# Substitutions at the interface of a minibinder and a DUF3841 protein

The starting design was a 67-residue helical minibinder, modelled against a DUF3841 domain-containing protein from an unclassified Lysinibacillus.

Target: MTLYYSIQPRKIWEKFMKQGYMEGNNEYGLYSEHYQWMMEQMSKRLANYKGEYPVWLWTEIPEFYRFRFSDVARKKFVLLTIELDDKDVLLSDFEAWHVPLNSGSFDNDIILPRVYKYNRNVDMSDWEKIFDFDWLKTNFYENESEELCLQGTTGKISVEKVVAVKYFTSKKLNLRI

Starting design: MDLEKLKKLAKESGTSAYDIAEAVVEELGYSPEKTDEVYQIMYDLMRVQGSQLTIEDVVEEAQERLG

Computed backbone of the complex, before any changes:
């Protein structure tokens, strides 16, 4: 059992508490084709995965709730600490994930894409490099000492697996001058 | 601004994250040079909202940051 972390909009967390489980939101059509690819990977790699839309996780407490995030906007969130079996979580690198999200390729795109349209000629097997952490350290990042930004995906999560809840707002992130 | 147009685009086959940033810039009337900034906004929001991120959230944050 390992601790994972998720930030959720507070209203969404309230919904999850009432229904008894956390789930991904397929109404985010922005990435739906790319999320389908990730779900195929989860099906191949996670023995207990049942095809649910992904819930995204961090492996470390994210520091960005302290960043200048929406300096002028107030958003209400929760930071969830969740205890899961490692065999139920598919880890990938968050920065490398943006290559699939832009239908890109690692072959000629070693740098994070601010990438307009690097290459519409998609090789989806190339995208599996987001799970190859040794390869990423050598070939995607500038050096092996650079840290991966590990994210996780899993299916439906019982709220009983949530072991801590911290309420915050983006206004706290707006305290710097 | 036409949020339903953006939602339909986001569901179209082959639409990349960057294509969505371009569409948001266009719908809000910003110059195309702002596309990288809107993409950065989408990146920031993904870190906080994950699969709960909506096109409305992107538009709201873009308006807050870019005016």
């Amino acid at each position: 059992m390992t601790l994972y972390y998720s930030i959720q909009p507070r209203k969404i967390w309230e919904k999850f508490m009432k229904q008894g489980y956390m789930e991904g939101n397929n109404e985010y059509g922005l990435y739906s084709e790319h999320y389908q690819w990730m779900m195929e990977q989860m099906s191949k790699r996670l023995a207990n995965y049942k095809g649910e839309y992904p819930v995204w996780l961090w492996t470390e407490i994210p520091e960005f709730y302290r960043f200048r995030f929406s300096d002028v906007a107030r958003k209400k969130f929760v930071l969830l600490t969740i205890e899961l079996d490692d065999k139920d979580v598919l880890l990938s690198d968050f920065e490398a994930w943006h290559v699939p999200l832009n239908s890109g390729s690692f072959d000629n795109d070693i740098i994070l894409p601010r990438v307009y349209k690097y290459n519409r000629n998609v090789d989806m097997s190339d995208w599996e490099k987001i799970f190859d952490f040794d390869w990423l350290k050598t070939n995607f990042y500038e050096n092996e000492s650079e840290e991966l930004c590990l994210q996780g995906t899993t299916g439906k999560i019982s709220v009983e697996k949530v072991v801590a809840v911290k309420y915050f707002t983006s206004k706290k992130l707006n305290l710097r001058i | 601004m036409d949020l339903e147009k953006l939602k339909k685009l986001a569901k179209e086959s082959g639409t990349s994250a960057y294509d969505i940033a371009e569409a948001v810039v266009e719908e809000l009337g910003y110059s195309p040079e702002k596309t990288d900034e809107v993409y950065q906004i989408m990146y920031d929001l993904m870190r906080v909202q994950g699969s709960q991120l909506t096109i409305e959230d992107v538009v709201e944050e873009a308006q807050e940051r870019l005016g």

The binder's third helix lay against an aromatic surface formed by the target's Tyr31, Trp58, Phe64, Phe94 and His98. The following loop reached the target's Tyr35, Pro54 and Glu23, while the second helix met its Leu101 and Asn102. All structures and outcomes described here were predicted computationally, and none was confirmed by experiment.

## 1. M42Q

M42Q, in the third helix, outperformed the starting design in silico and became the current lead. Methionine had packed against the target's Tyr31, whereas glutamine hydrogen-bonded to it. Pairing an amide with this polar aromatic residue may have outweighed the loss of binder Ala17's contacts with target Leu101.

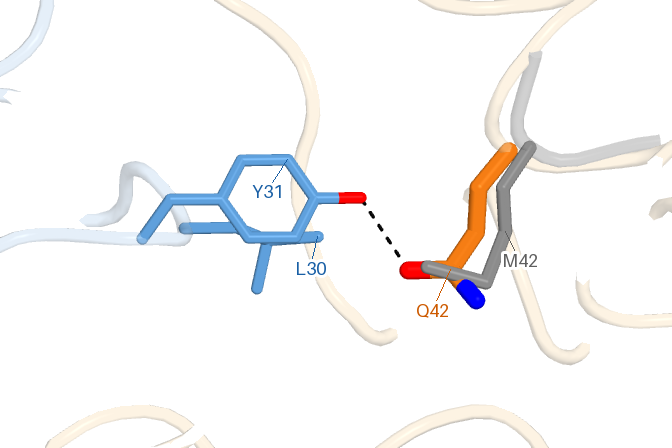
M42Q beside target Leu30 and Tyr31, with the old side chain gray, the new one orange and target residues blue. Here and below, any dashes link polar atoms that lie close in one sampled model; the text goes by what most predictions agree on, which may be fewer bonds.

## 2. G14Y

With G14Y, in the first loop, the design matched the current lead in silico, and glycine stayed. Tyrosine packed against the target's Glu33, His34, Met124 and Trp127, but binder residues 13 and 14 lost their hydrogen bonds to Glu33. These effects may have cancelled.

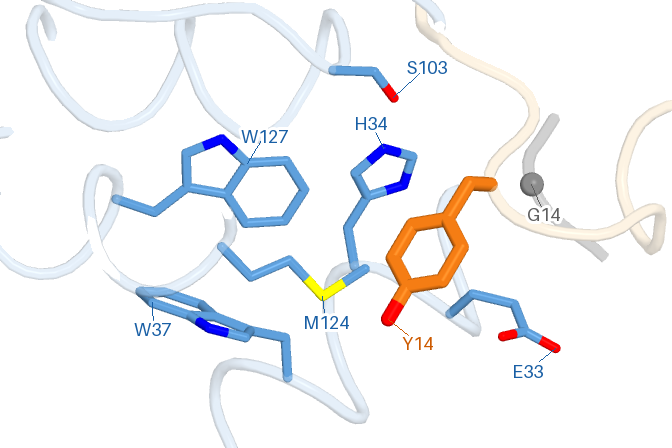
G14Y with target Glu33, His34, Met124 and Trp127.

## 3. L53V

L53V, in the loop after the third helix, underperformed by a wide margin in silico. Leucine had packed on the target's Leu30 and shared a backbone hydrogen bond with it. The shorter, β-branched valine only grazed that residue, suggesting that leucine's reach helped seat the loop.

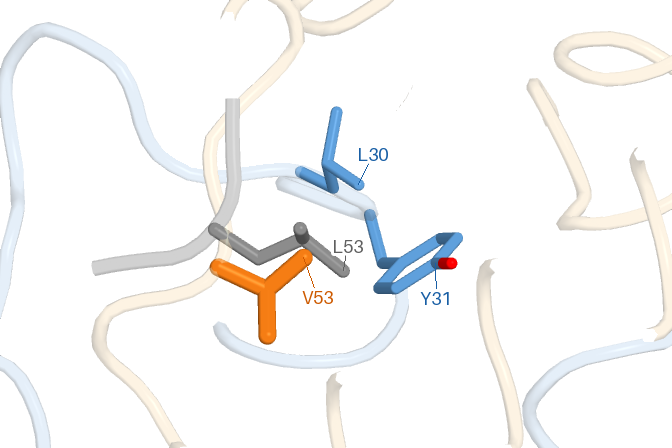
L53V with target Leu30 and Tyr31.

## 4. S51L

In the same loop, S51L greatly underperformed the current lead in silico. Serine had packed against the target's Tyr35 and Tyr53 and hydrogen-bonded to the Pro54 backbone. Leucine instead packed on target Trp56 and Phe94, and the pose shifted, separating binder Arg47 from target Trp58. The site apparently suited a small hydroxyl better.

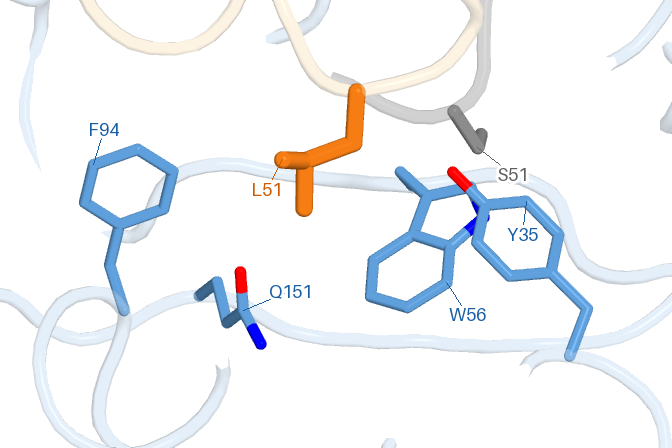
S51L with target Tyr35, Trp56 and Phe94, the old binder laid onto the new pose.

## 5. R47K

The third-helix substitution R47K outperformed the current lead in silico and was carried forward. Lysine kept the backbone hydrogen bond to the target's Trp58 and the packing on Trp58 and Phe94. It gave up a salt bridge to target Glu95 but escaped the nearby positive charge of Arg68, which may have helped. Binder Ala17 also regained its contacts with target Leu101.

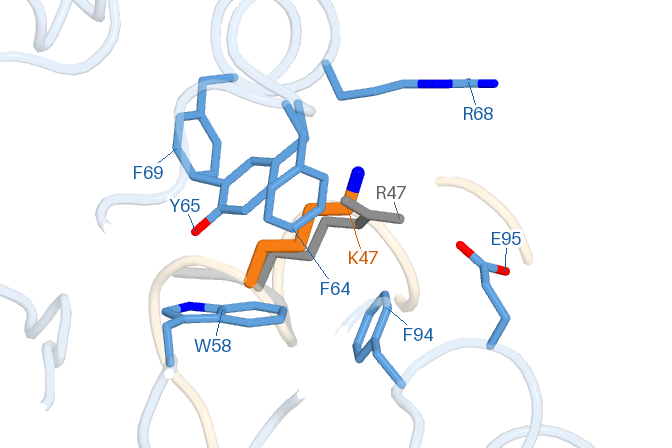
R47K with target Trp58, Arg68, Phe94 and Glu95.

## 6. Q40S, Y43M and S51G

Together, Q40S, Y43M and S51G underperformed severely in silico. Binder position 40 had no stable contact before or after. Met43 lost tyrosine's hold on the target's Phe94, Glu95 and His98, while Gly51 lacked the hydroxyl that had bonded to target Pro54. Either loss could have contributed to the different pose that resulted.

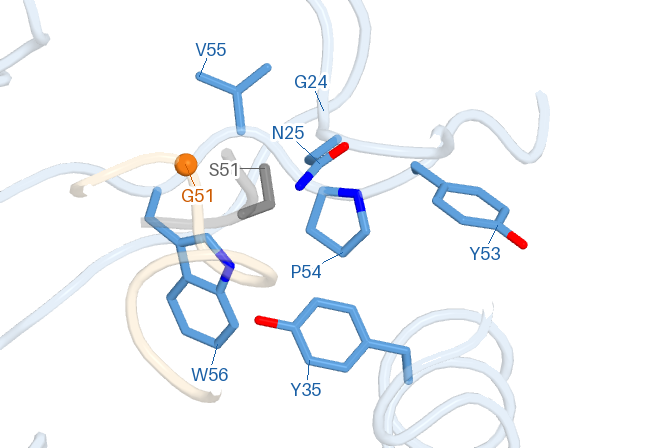
S51G with target Tyr35, Tyr53 and Pro54.

## 7. Q49N, Q52N and E61Q

The combination of Q49N, Q52N and E61Q underperformed in silico. Asn49 still packed on the target's Pro9, and Gln61 gained contact with its Val72. Asn52, however, lost glutamine's packing on target Ile12 and its hydrogen bond to the Glu23 backbone. The shorter amide plausibly fell short, although its effect was not isolated.

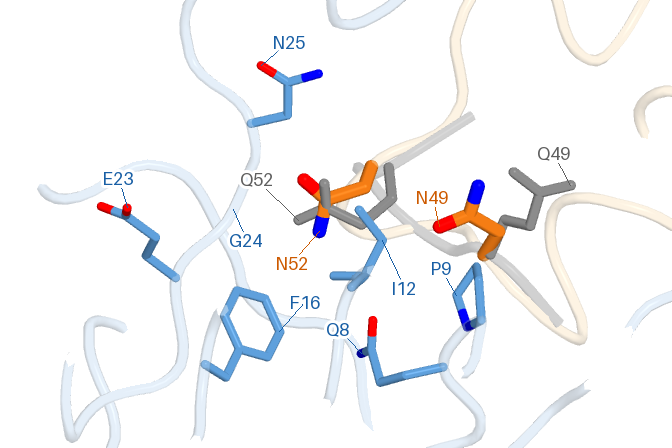
Q52N and Q49N with target Pro9, Ile12 and Glu23.

## 8. Q49V, S51L and Q52R

A variant carrying Q49V, S51L and Q52R heavily underperformed the current lead in silico. Arg52 preserved glutamine's contacts, but Val49 lost the target's Pro9, and Leu51 again gave up the hydrogen bond to its Pro54. Given round 4, the leucine was a likely contributor.

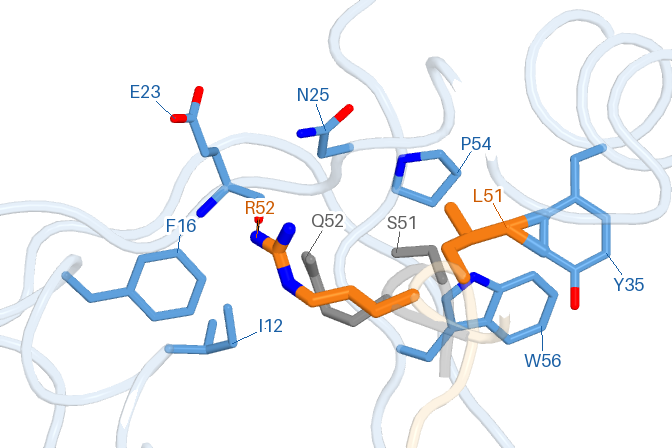
S51L and Q52R with target Ile12, Glu23, Tyr35 and Pro54.

## 9. L9M, D19E and E64V

L9M, D19E and E64V left performance essentially unchanged in silico and were not kept. Binder position 9 remained without stable contacts. Glu19 traded a salt bridge with the target's Arg120 for packing on its Tyr118, and Val64 lost a salt bridge to target Arg74. Neither ion pair seemed essential.

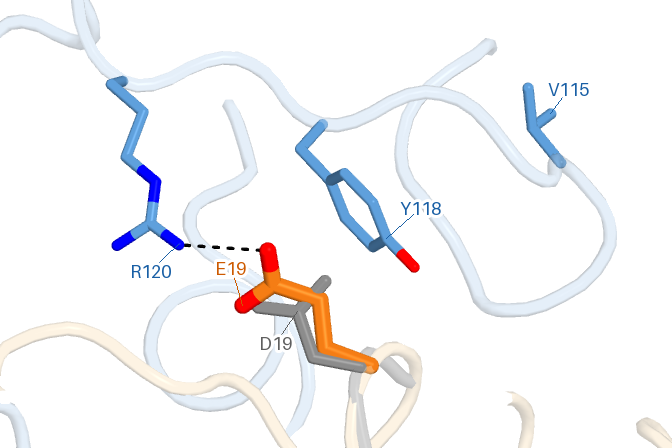
D19E with target Tyr118 and Arg120.

## 10. Y43K, M46L and Q49M

Three third-helix substitutions, Y43K, M46L and Q49M, jointly outperformed the current lead in silico and were retained. Lys43 kept tyrosine's packing on the target's Phe94 and His98 while replacing a hydrogen bond to Glu95 with a salt bridge. Leu46 packed only on target Tyr31, losing His98 and Leu101, and Met49 stayed on target Pro9. The new charge pairing was a plausible benefit, but no substitution could be credited individually.

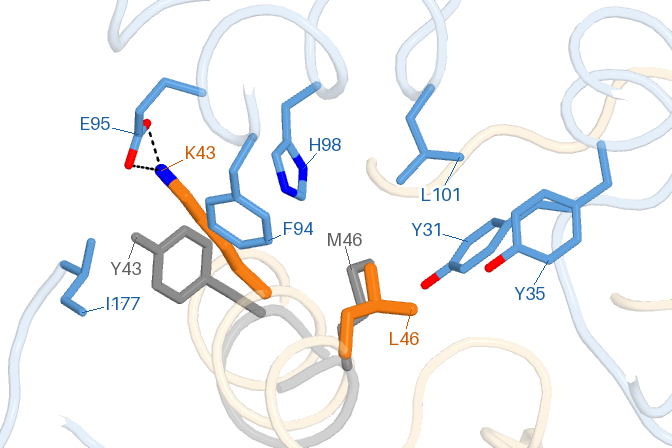
Y43K and M46L with target Tyr31, Phe94, Glu95 and His98.

## 11. I20H, L46Y and R65S

Introducing I20H, L46Y and R65S produced a design that greatly underperformed in silico. His20 hydrogen-bonded to the target's Leu30 backbone but lost isoleucine's packing on Tyr31, and Ser65 made little contact. Tyr46 reached target Trp56, Phe94 and Trp97, yet binder Tyr39 lost its contacts with target His98. The larger ring may have unsettled the helix.

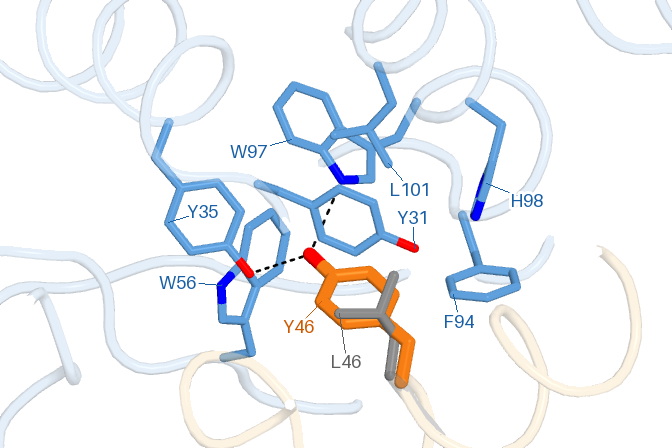
L46Y with target Tyr31, Trp56, Phe94 and Trp97.

## 12. Q52I

On its own, the loop substitution Q52I underperformed in silico. Isoleucine packed against the target's Pro9, Ile12 and Asn25 but could not reproduce glutamine's hydrogen bond to the Glu23 backbone. As in round 7, a donor long enough to reach it appeared valuable.

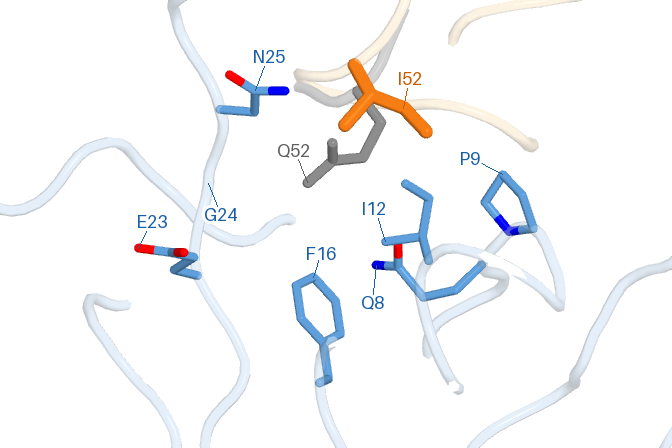
Q52I with target Pro9, Ile12, Glu23 and Asn25.

## 13. E60D

E60D, in the fourth helix, performed on a par with the current lead in silico and was set aside. The shorter aspartate lost the salt bridge to the target's Lys75, which therefore seemed to contribute little.

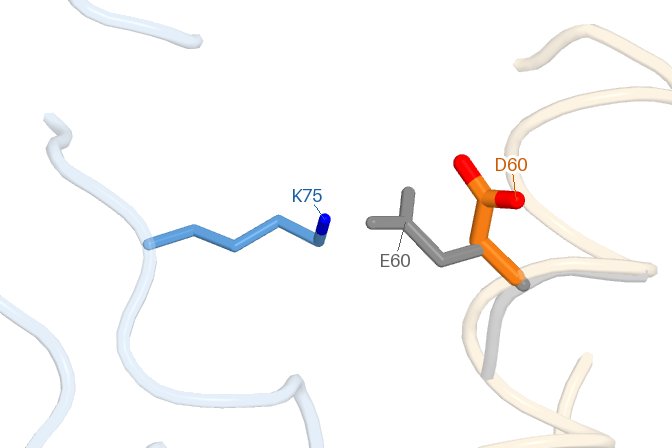
E60D with target Lys75.

## 14. K47R

The reversion K47R made no appreciable difference in silico, so lysine remained. Arginine kept the contacts with the target's Trp58, Phe64 and Phe94 and added a salt bridge to Glu95. This time it was not close to target Arg68, so lysine's earlier advantage may have depended on the surrounding residues.

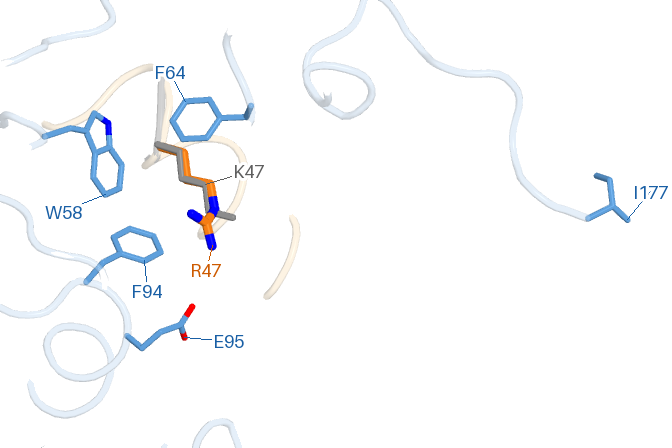
K47R with target Trp58, Phe64, Phe94 and Glu95.

## 15. V48I, G50F and S51E

V48I, G50F and S51E together underperformed drastically in silico. Val48 had packed against the target's Ile7, Phe67, Phe69 and Phe77, while Gly50 and Ser51 lay beside its Tyr35. Enlarging all three may have crowded the site, but the variant could not be placed reliably, leaving its contacts unknown.

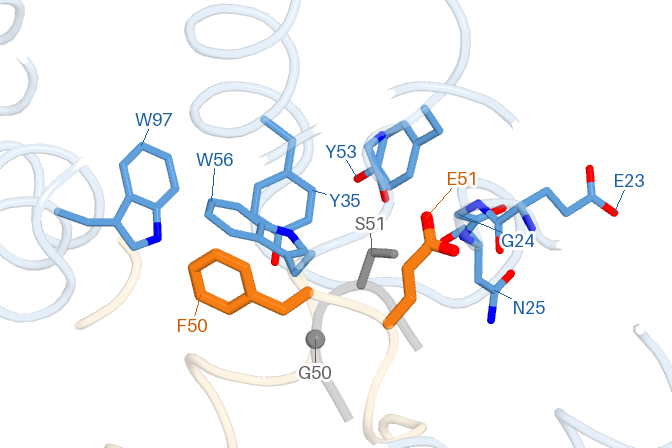
S51E and G50F near target Tyr35, Pro54 and Trp56, the variant laid onto the earlier design's pose.

## The final design and the target's preferences

The best design came from round 10 and carried M42Q, Y43K, M46L, R47K and Q49M. It far outperformed the starting design in silico, with a confidently predicted interface.

Final design: MDLEKLKKLAKESGTSAYDIAEAVVEELGYSPEKTDEVYQIQKDLLKVMGSQLTIEDVVEEAQERLG

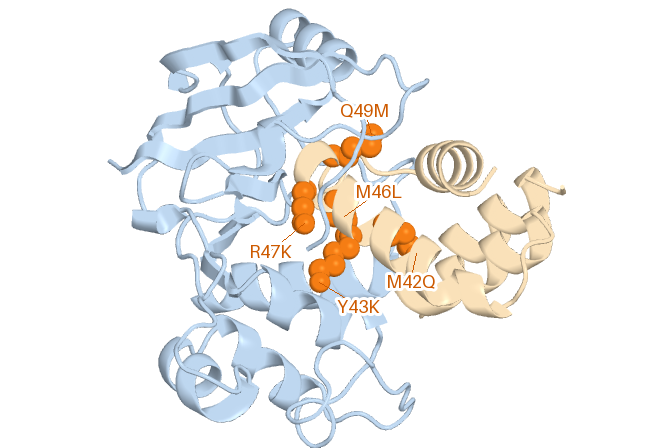
The final complex, with the target pale blue, the binder pale orange and side chains differing from the start as orange spheres.

The predictions favored an interface carried by the binder's third helix and the following loop. The helix was best served by an amide at position 42 for target Tyr31, and by long, basic side chains at 43 and 47 against the aromatic surface near target Glu95. Aliphatic residues at 46 and 48 and methionine at 49 completed the packing. In the loop, the predictions favored a small hydroxyl at 51, a long hydrogen-bond donor at 52 and leucine at 53.

Peripheral salt bridges from binder positions 19, 60 and 64 appeared dispensable. The predictions argued against replacing Ser51, shortening residue 52 or 53, or removing the donor at 52. Less certainly, since they were tried only in combinations, aromatic rings at 46 and 50 were also disfavored.